Client: The target is the bacterial UPF0235 protein A3K49_06495: MRLTVRVVPNAKRERLLEEEGRVKIYLNAPPVEGAANEALIAFLAEHYQVKRNAVRIISGEKSRTKAVEIKGI

The starting design is an antibody Fv: VH: QVQLLESGGKLVKPGGSLRLSCAASGFTFSDYVMIWIRQAPGKGLEWISYISTNGSRRIYADSLMGRFTISRDNAKNSLYLQMNSLRTEDTAVYYCARDGSGYDSDSSSYYYLGHWGQGTLVTVSS VL: DIVMTQSPLSLPVTPGEPASISCRSSQSGLPPDVPGFLEWYLQKPGQSPQLLIYLASKRESGVPDRFSGSGSGTDFTLKISRVEAEDAGVYYCMQYLQYTYTFGGGTKVEIK

Predicted complex (target, then binder):
Amino acid sequence: MRLTVRVVPNAKRERLLEEEGRVKIYLNAPPVEGAANEALIAFLAEHYQVKRNAVRIISGEKSRTKAVEIKGI
Amino acid sequence: QVQLLESGGKLVKPGGSLRLSCAASGFTFSDYVMIWIRQAPGKGLEWISYISTNGSRRIYADSLMGRFTISRDNAKNSLYLQMNSLRTEDTAVYYCARDGSGYDSDSSSYYYLGHWGQGTLVTVSS
Amino acid sequence: DIVMTQSPLSLPVTPGEPASISCRSSQSGLPPDVPGFLEWYLQKPGQSPQLLIYLASKRESGVPDRFSGSGSGTDFTLKISRVEAEDAGVYYCMQYLQYTYTFGGGTKVEIK
Repeated sequence: MRLTVRVVPNAKRERLLEEEGRVKIYLNAPPVEGAANEALIAFLAEHYQVKRNAVRIISGEKSRTKAVEIKGI
Repeated sequence: QVQLLESGGKLVKPGGSLRLSCAASGFTFSDYVMIWIRQAPGKGLEWISYISTNGSRRIYADSLMGRFTISRDNAKNSLYLQMNSLRTEDTAVYYCARDGSGYDSDSSSYYYLGHWGQGTLVTVSS
Repeated sequence: DIVMTQSPLSLPVTPGEPASISCRSSQSGLPPDVPGFLEWYLQKPGQSPQLLIYLASKRESGVPDRFSGSGSGTDFTLKISRVEAEDAGVYYCMQYLQYTYTFGGGTKVEIK
């Protein structure tokens, strides 16, 4: 499964909203590149009930908008 | 070497049913998402259906109107397409394809339909 | 529903000349900095389609560097800098969006 993701850091509650053509994800993590990316992977792995190594950021690692792959689903 | 071989395409009458098969070899079939795509004679490519590695997630093009069912048997390395209530517009070459988003350890090539079968022709005609 | 519109439908080209193929998505709203899941395929006569470009601009392994992809949002382009006889066939764009795969109508490249 492939997702175009918009990350909103420093959120009070972590949640996912589906929008036309993309997914918006609110994360508790600060807007520090590595921290936000790790939190995104953990959130998506839990949300879709997959292992963390099934979630991969394939583009936009330094951007708040990212291309993500979730293997097997 | 990755191989995908479709079979079961033939002439059927409108309103009939047909089951297509895709035999996979040269890779761990259960690690890969699988896809059906069709091409009407002289026309473009049309995505039909998608199935997750364990079969739990199945997605269909809206144009099928619920007439087709994708399935897989991972023990037999086989993908299937059950086609019901066939119409003349279903006349096409049907391809199976491997989605690059499998659990394969090669992480460099995830985002493409890189392996296609040779296709099987379904003709729906009176 | 997503519609992918390709132009031109037919493109006769003299060997050694450049070619350009355009693809437009009916779906707006992808940000310019993330090209989304857009791919280009070549179907040579009597063959199954083969991948050329993924993520709008990345060449698949073994694809010659005369092929390049560009664009973002709704507008995408495939360029062939110097067409060779082996490049003849039908080119398709494909967008993965809203959990579905949508192909363009195809562009037939013919060698004159």

How does it sit?

Consultant: I mark binder residues HC or LC for heavy or light chain, numbered sequentially along each. HC V33, Y50, S52 and T53 gather around the target's C-terminal G72 and I73. Target R2 forms a salt bridge with HC D99 and lies against LC F37 and Y96, while LC Y99 covers target M1 and L3. All structures and outcomes here are model predictions, so experiments might disagree.

Client: What does HC D99Q/Y111F with LC Y96L do?

Consultant: HC D99 and LC Y96 engage target R2, which HC Y111 grazes. The modelled interface deteriorates sharply, leaving no reliable pose. Losing the charge pairing and aromatic packing at R2 may be responsible, though the replacements cannot be separated.

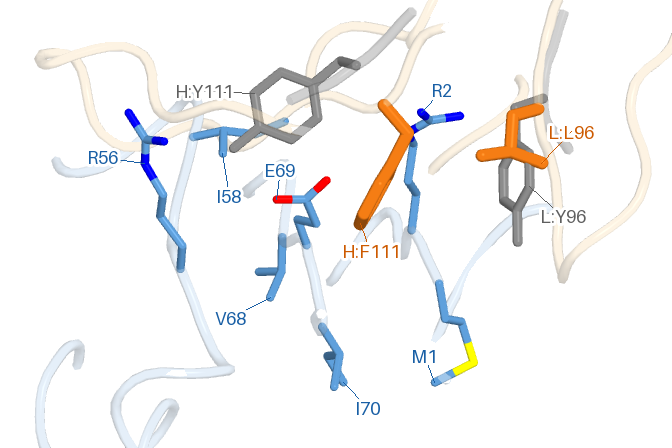
HC Y111F and LC Y96L are overlaid on the earlier pose near target R2 and E69, with old side chains gray, new ones orange and target residues blue. Dashes in these pictures mark polar contacts in a single prediction; the description keeps to bonds found in a majority of the models.

Client: And HC Y111W with LC G36N/Y101R?

Consultant: HC Y111 and LC Y101 only brush target R2, and LC G36 has no lasting contact. This mutant scores far below the start and cannot be placed confidently. A second arginine near R2 could repel it.

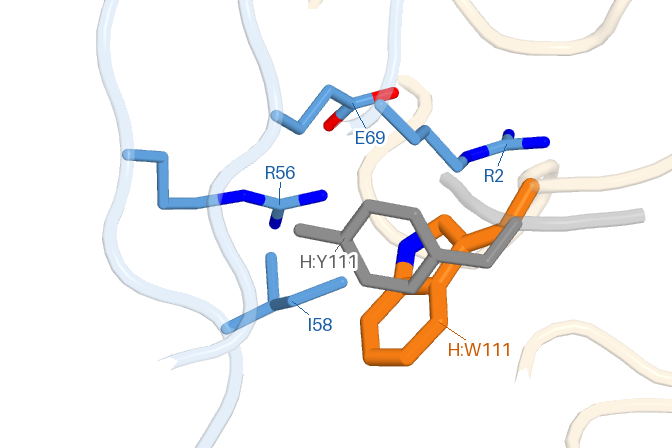
HC Y111W is shown with target R2, R56, I58 and E69.

Client: What about HC Y103L/D106S/Y110A?

Consultant: In the third heavy-chain loop, HC Y103 rests on target K71 and G72, HC Y110 rests on target R56, and HC D106 has no steady partner. The modelled interface improves, making this the best design so far. Leucine keeps the tyrosine's contacts, serine skims R56, and alanine loses touch. Neither ring seems necessary, but the contacts do not explain the gain.

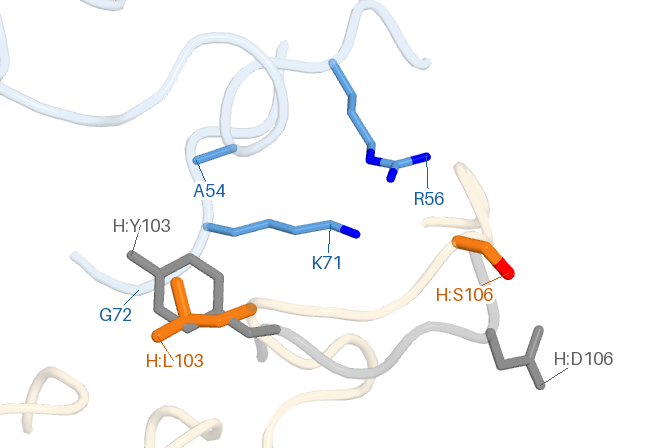
HC Y103L/D106S is shown with target R56, K71 and G72.

Client: Building on that, how does HC S109K with LC L30F fare?

Consultant: HC S109 makes no regular contact, and LC L30 lies against target T4. The score is about level, so neither replacement is kept. Lysine finds no partner and phenylalanine still meets T4, apparently adding little.

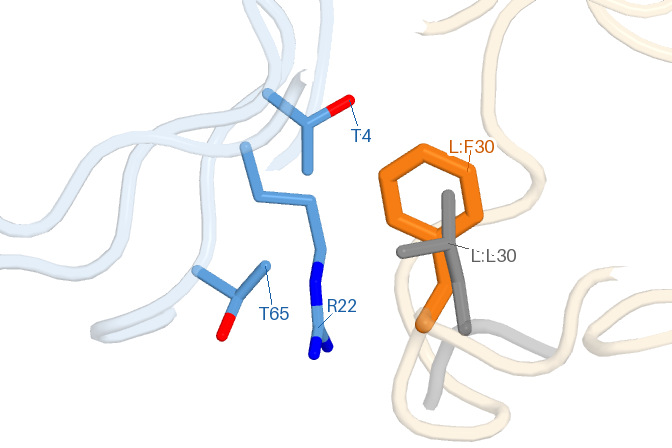
LC L30F appears beside target T4, R22 and T65.

Client: HC D99V with LC V34D/Y99M?

Consultant: HC D99 pairs with target R2, LC V34 touches target T65, and LC Y99 covers target M1 and L3 while hydrogen-bonding to E18. This is expected to be a much weaker binder, with no dependable pose. Giving up a salt bridge and hydrophobic packing together is a plausible cause.

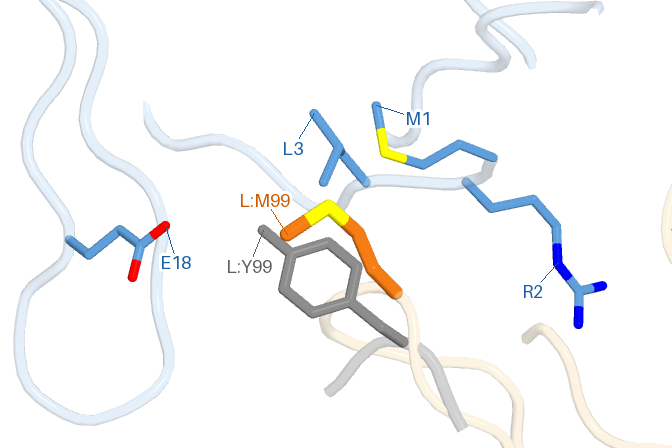
LC Y99M appears with target M1, L3 and E18.

Client: What happens with HC S105D and LC D33Q?

Consultant: HC S105 makes backbone hydrogen bonds with target R56 and K71, and LC D33 hydrogen-bonds to target S63. The mutant is inferior by the score. Aspartate only grazes K71 and glutamine has no stable contact, so the lost bonds may account for it.

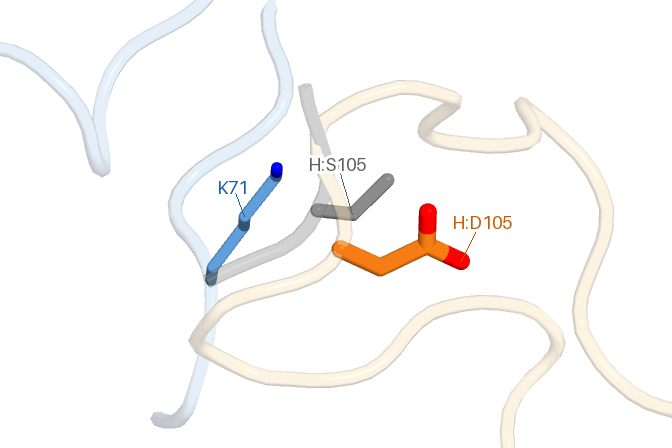
HC S105D is drawn beside target K71.

Client: And HC G102R/Y112H with LC F37R?

Consultant: HC G102 skims target K71, HC Y112 lies against target R2, and LC F37 spans target R2, L3, I58 and A67. The modelled interface deteriorates severely, and no trustworthy pose emerges. Two new arginines probably suit this basic, partly hydrophobic surface poorly.

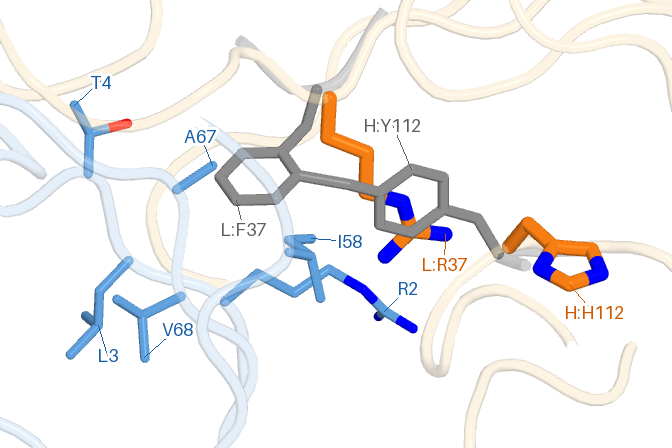
LC F37R and HC Y112H are overlaid on the earlier pose near target R2, L3, I58 and A67.

Client: How about LC G29N/L30F?

Consultant: LC G29 has a backbone hydrogen bond with target R22, and LC L30 meets target T4. The score hardly moves, and the best design so far stands. Asparagine touches target T4 and R22 and bonds to the G21 backbone, while phenylalanine extends to T65 and A67. Losses elsewhere, including the bond from LC D33 to target S63, may offset these gains.

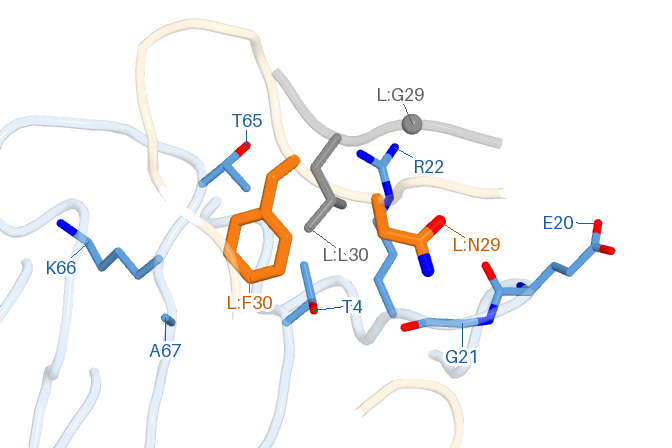
LC G29N/L30F is shown with target T4, G21, R22, T65 and A67.

Client: HC S106F with LC D33S/L55V?

Consultant: HC S106 and LC L55 lightly touch target R56 and I58, respectively, and LC D33 bonds to target S63. The mutant is far inferior by the score and lacks a credible pose. Phenylalanine might crowd the heavy-chain loop, but these modest contacts leave the drop unexplained.

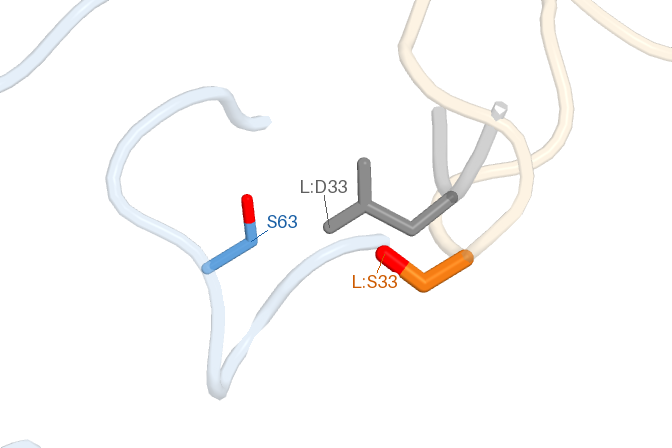
LC D33S is drawn beside target S63.

Client: What of HC Y112Q with LC D33G/Y99W?

Consultant: HC Y112 leans on target R2, while LC D33 and Y99 hydrogen-bond to target S63 and E18. It scores about the same and is not carried forward. Glutamine still meets R2 and tryptophan covers target M1 and L3, but both hydrogen bonds vanish, suggesting that neither is essential.

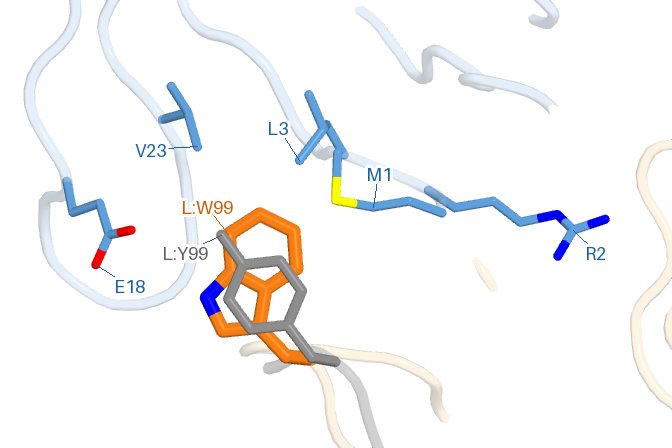
LC Y99W appears among target M1, L3, E18 and V23.

Client: And HC S105Y with LC V34I?

Consultant: HC S105 has its backbone bonds with target R56 and K71, and LC V34 rests on target T65. A weaker binder is expected. Tyrosine lies against target N53 and K71 without those bonds, and isoleucine merely brushes target T4 and T65. Both mutants at HC 105 lose the bonds, so serine may suit the loop's shape, though neither isolates it.

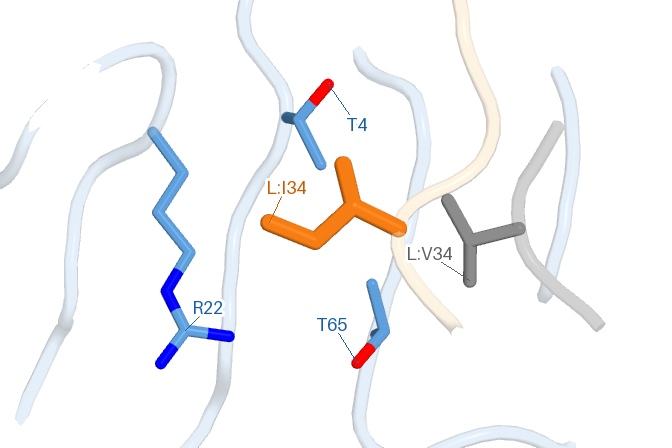
LC V34I is shown near target T4, R22 and T65, with the earlier binder overlaid on the new pose.

Client: What does HC A110W/Y112E do?

Consultant: HC A110 has no persistent contact, and HC Y112 sits against target R2. This scores far below the best design so far, with no reliable placement. Glutamate might seem a natural partner for R2, but lost packing or tryptophan's bulk could outweigh any attraction.

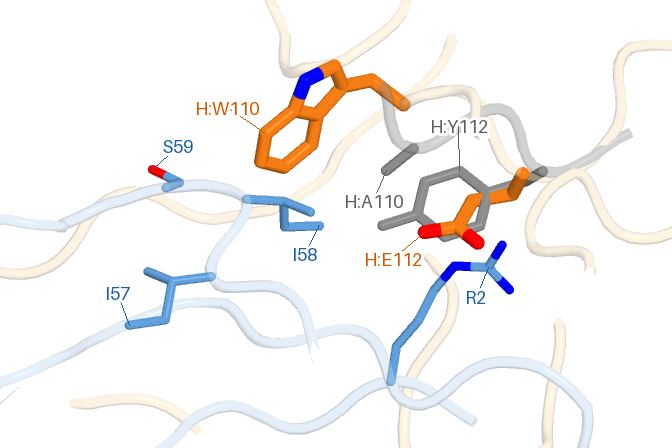
HC A110W/Y112E is overlaid on the earlier pose near target R2, I58 and S59.

Client: HC R57D/L103Y with LC Y96A?

Consultant: HC R57 touches target M1 and bonds to the I73 backbone, HC L103 meets target K71 and G72, and LC Y96 flanks target R2. The modelled interface deteriorates greatly, and its pose is uncertain. Since the start accommodates HC Y103, I suspect the charge reversal or the missing ring beside R2.

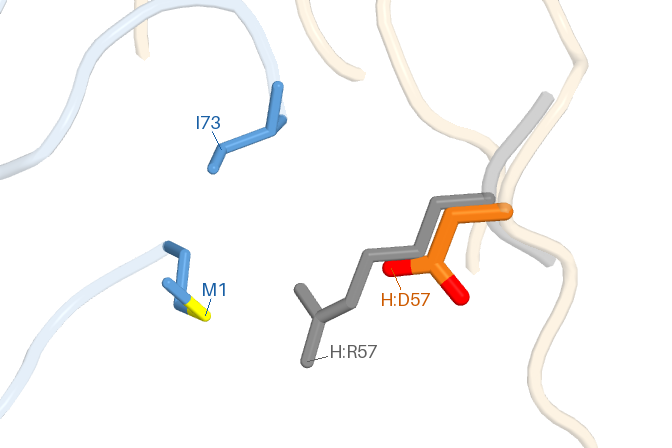
HC R57D is overlaid on the earlier pose near target M1 and I73.

Client: How does HC T53H/Y112F fare?

Consultant: HC T53 touches and hydrogen-bonds to target G72, and HC Y112 lies against target R2. The mutant is superior by the score and becomes the best design so far. Histidine keeps the backbone-to-backbone bond with G72, though threonine's other bond goes, and phenylalanine stays on R2. HC V33 now reaches target I73, and HC S108 gains a backbone bond with target R56. The loops may settle more favorably, but neither replacement earns the credit alone.

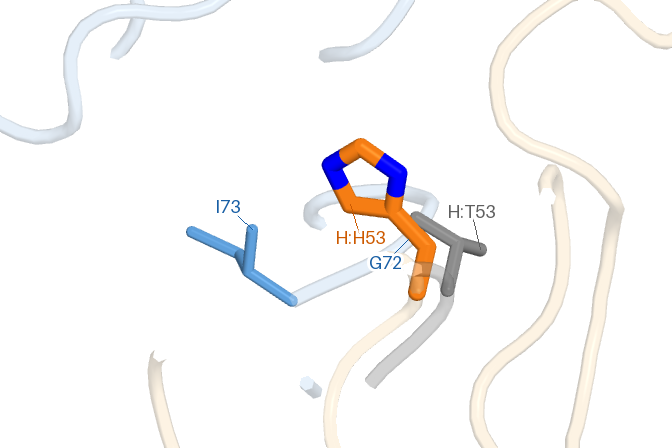
HC T53H is shown beside target G72 and I73.

Client: And HC Y111E with LC Y99H?

Consultant: HC Y111 has a backbone hydrogen bond with target R2, and LC Y99 contacts target M1, L3 and E18. The score is essentially unchanged, so neither is kept. Glutamate makes no steady contact and histidine retains only M1. The contacts do not explain why this costs so little.

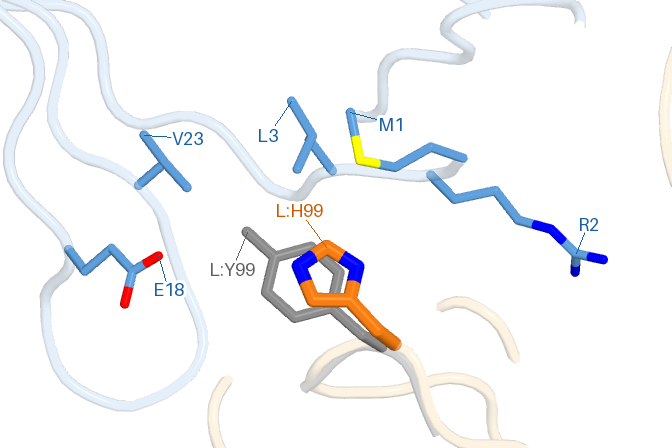
LC Y99H appears with target M1, L3 and E18.

Client: Which design is best overall?

Consultant: The one carrying HC T53H/Y103L/D106S/Y110A/Y112F, with the light chain unchanged. It scores far above the start, and its predicted interface is moderately confident. Its sequence is: VH: QVQLLESGGKLVKPGGSLRLSCAASGFTFSDYVMIWIRQAPGKGLEWISYISHNGSRRIYADSLMGRFTISRDNAKNSLYLQMNSLRTEDTAVYYCARDGSGLDSSSSSAYFLGHWGQGTLVTVSS VL: DIVMTQSPLSLPVTPGEPASISCRSSQSGLPPDVPGFLEWYLQKPGQSPQLLIYLASKRESGVPDRFSGSGSGTDFTLKISRVEAEDAGVYYCMQYLQYTYTFGGGTKVEIK

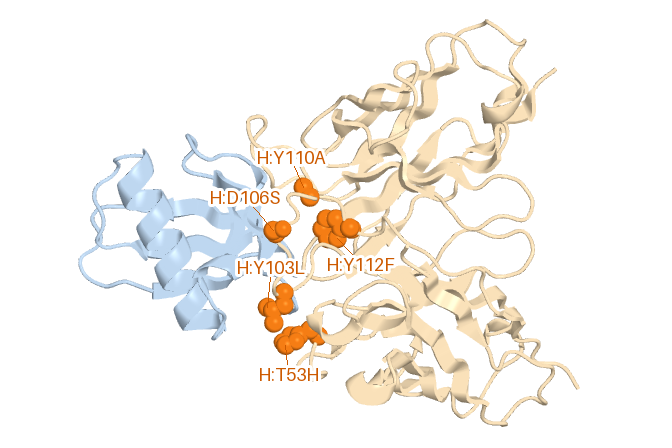
The final complex shows the target in pale blue and the binder in pale orange, with side chains that differ from the start as orange spheres.

Client: What does this target want from a binder?

Consultant: The predictions favor holding both of its ends. HC V33, Y50, S52 and H53 supply packing and hydrogen bonds at target G72 and I73, with leucine sufficient at HC 103. Aromatic rings at LC 37, LC 96 and HC 112 surround target R2, although glutamine at HC 112 is tolerated in one combination. They also favor keeping aspartate at HC 99, serine at HC 105 and small residues at HC 106 and 110, while LC 30 and 99 can accept other rings.

They disfavor new arginines near target R2 and K71, bulk at HC 106, and acids at HC 57, 105 or 112. Every mutant combines replacements, so these single-position preferences remain inferences.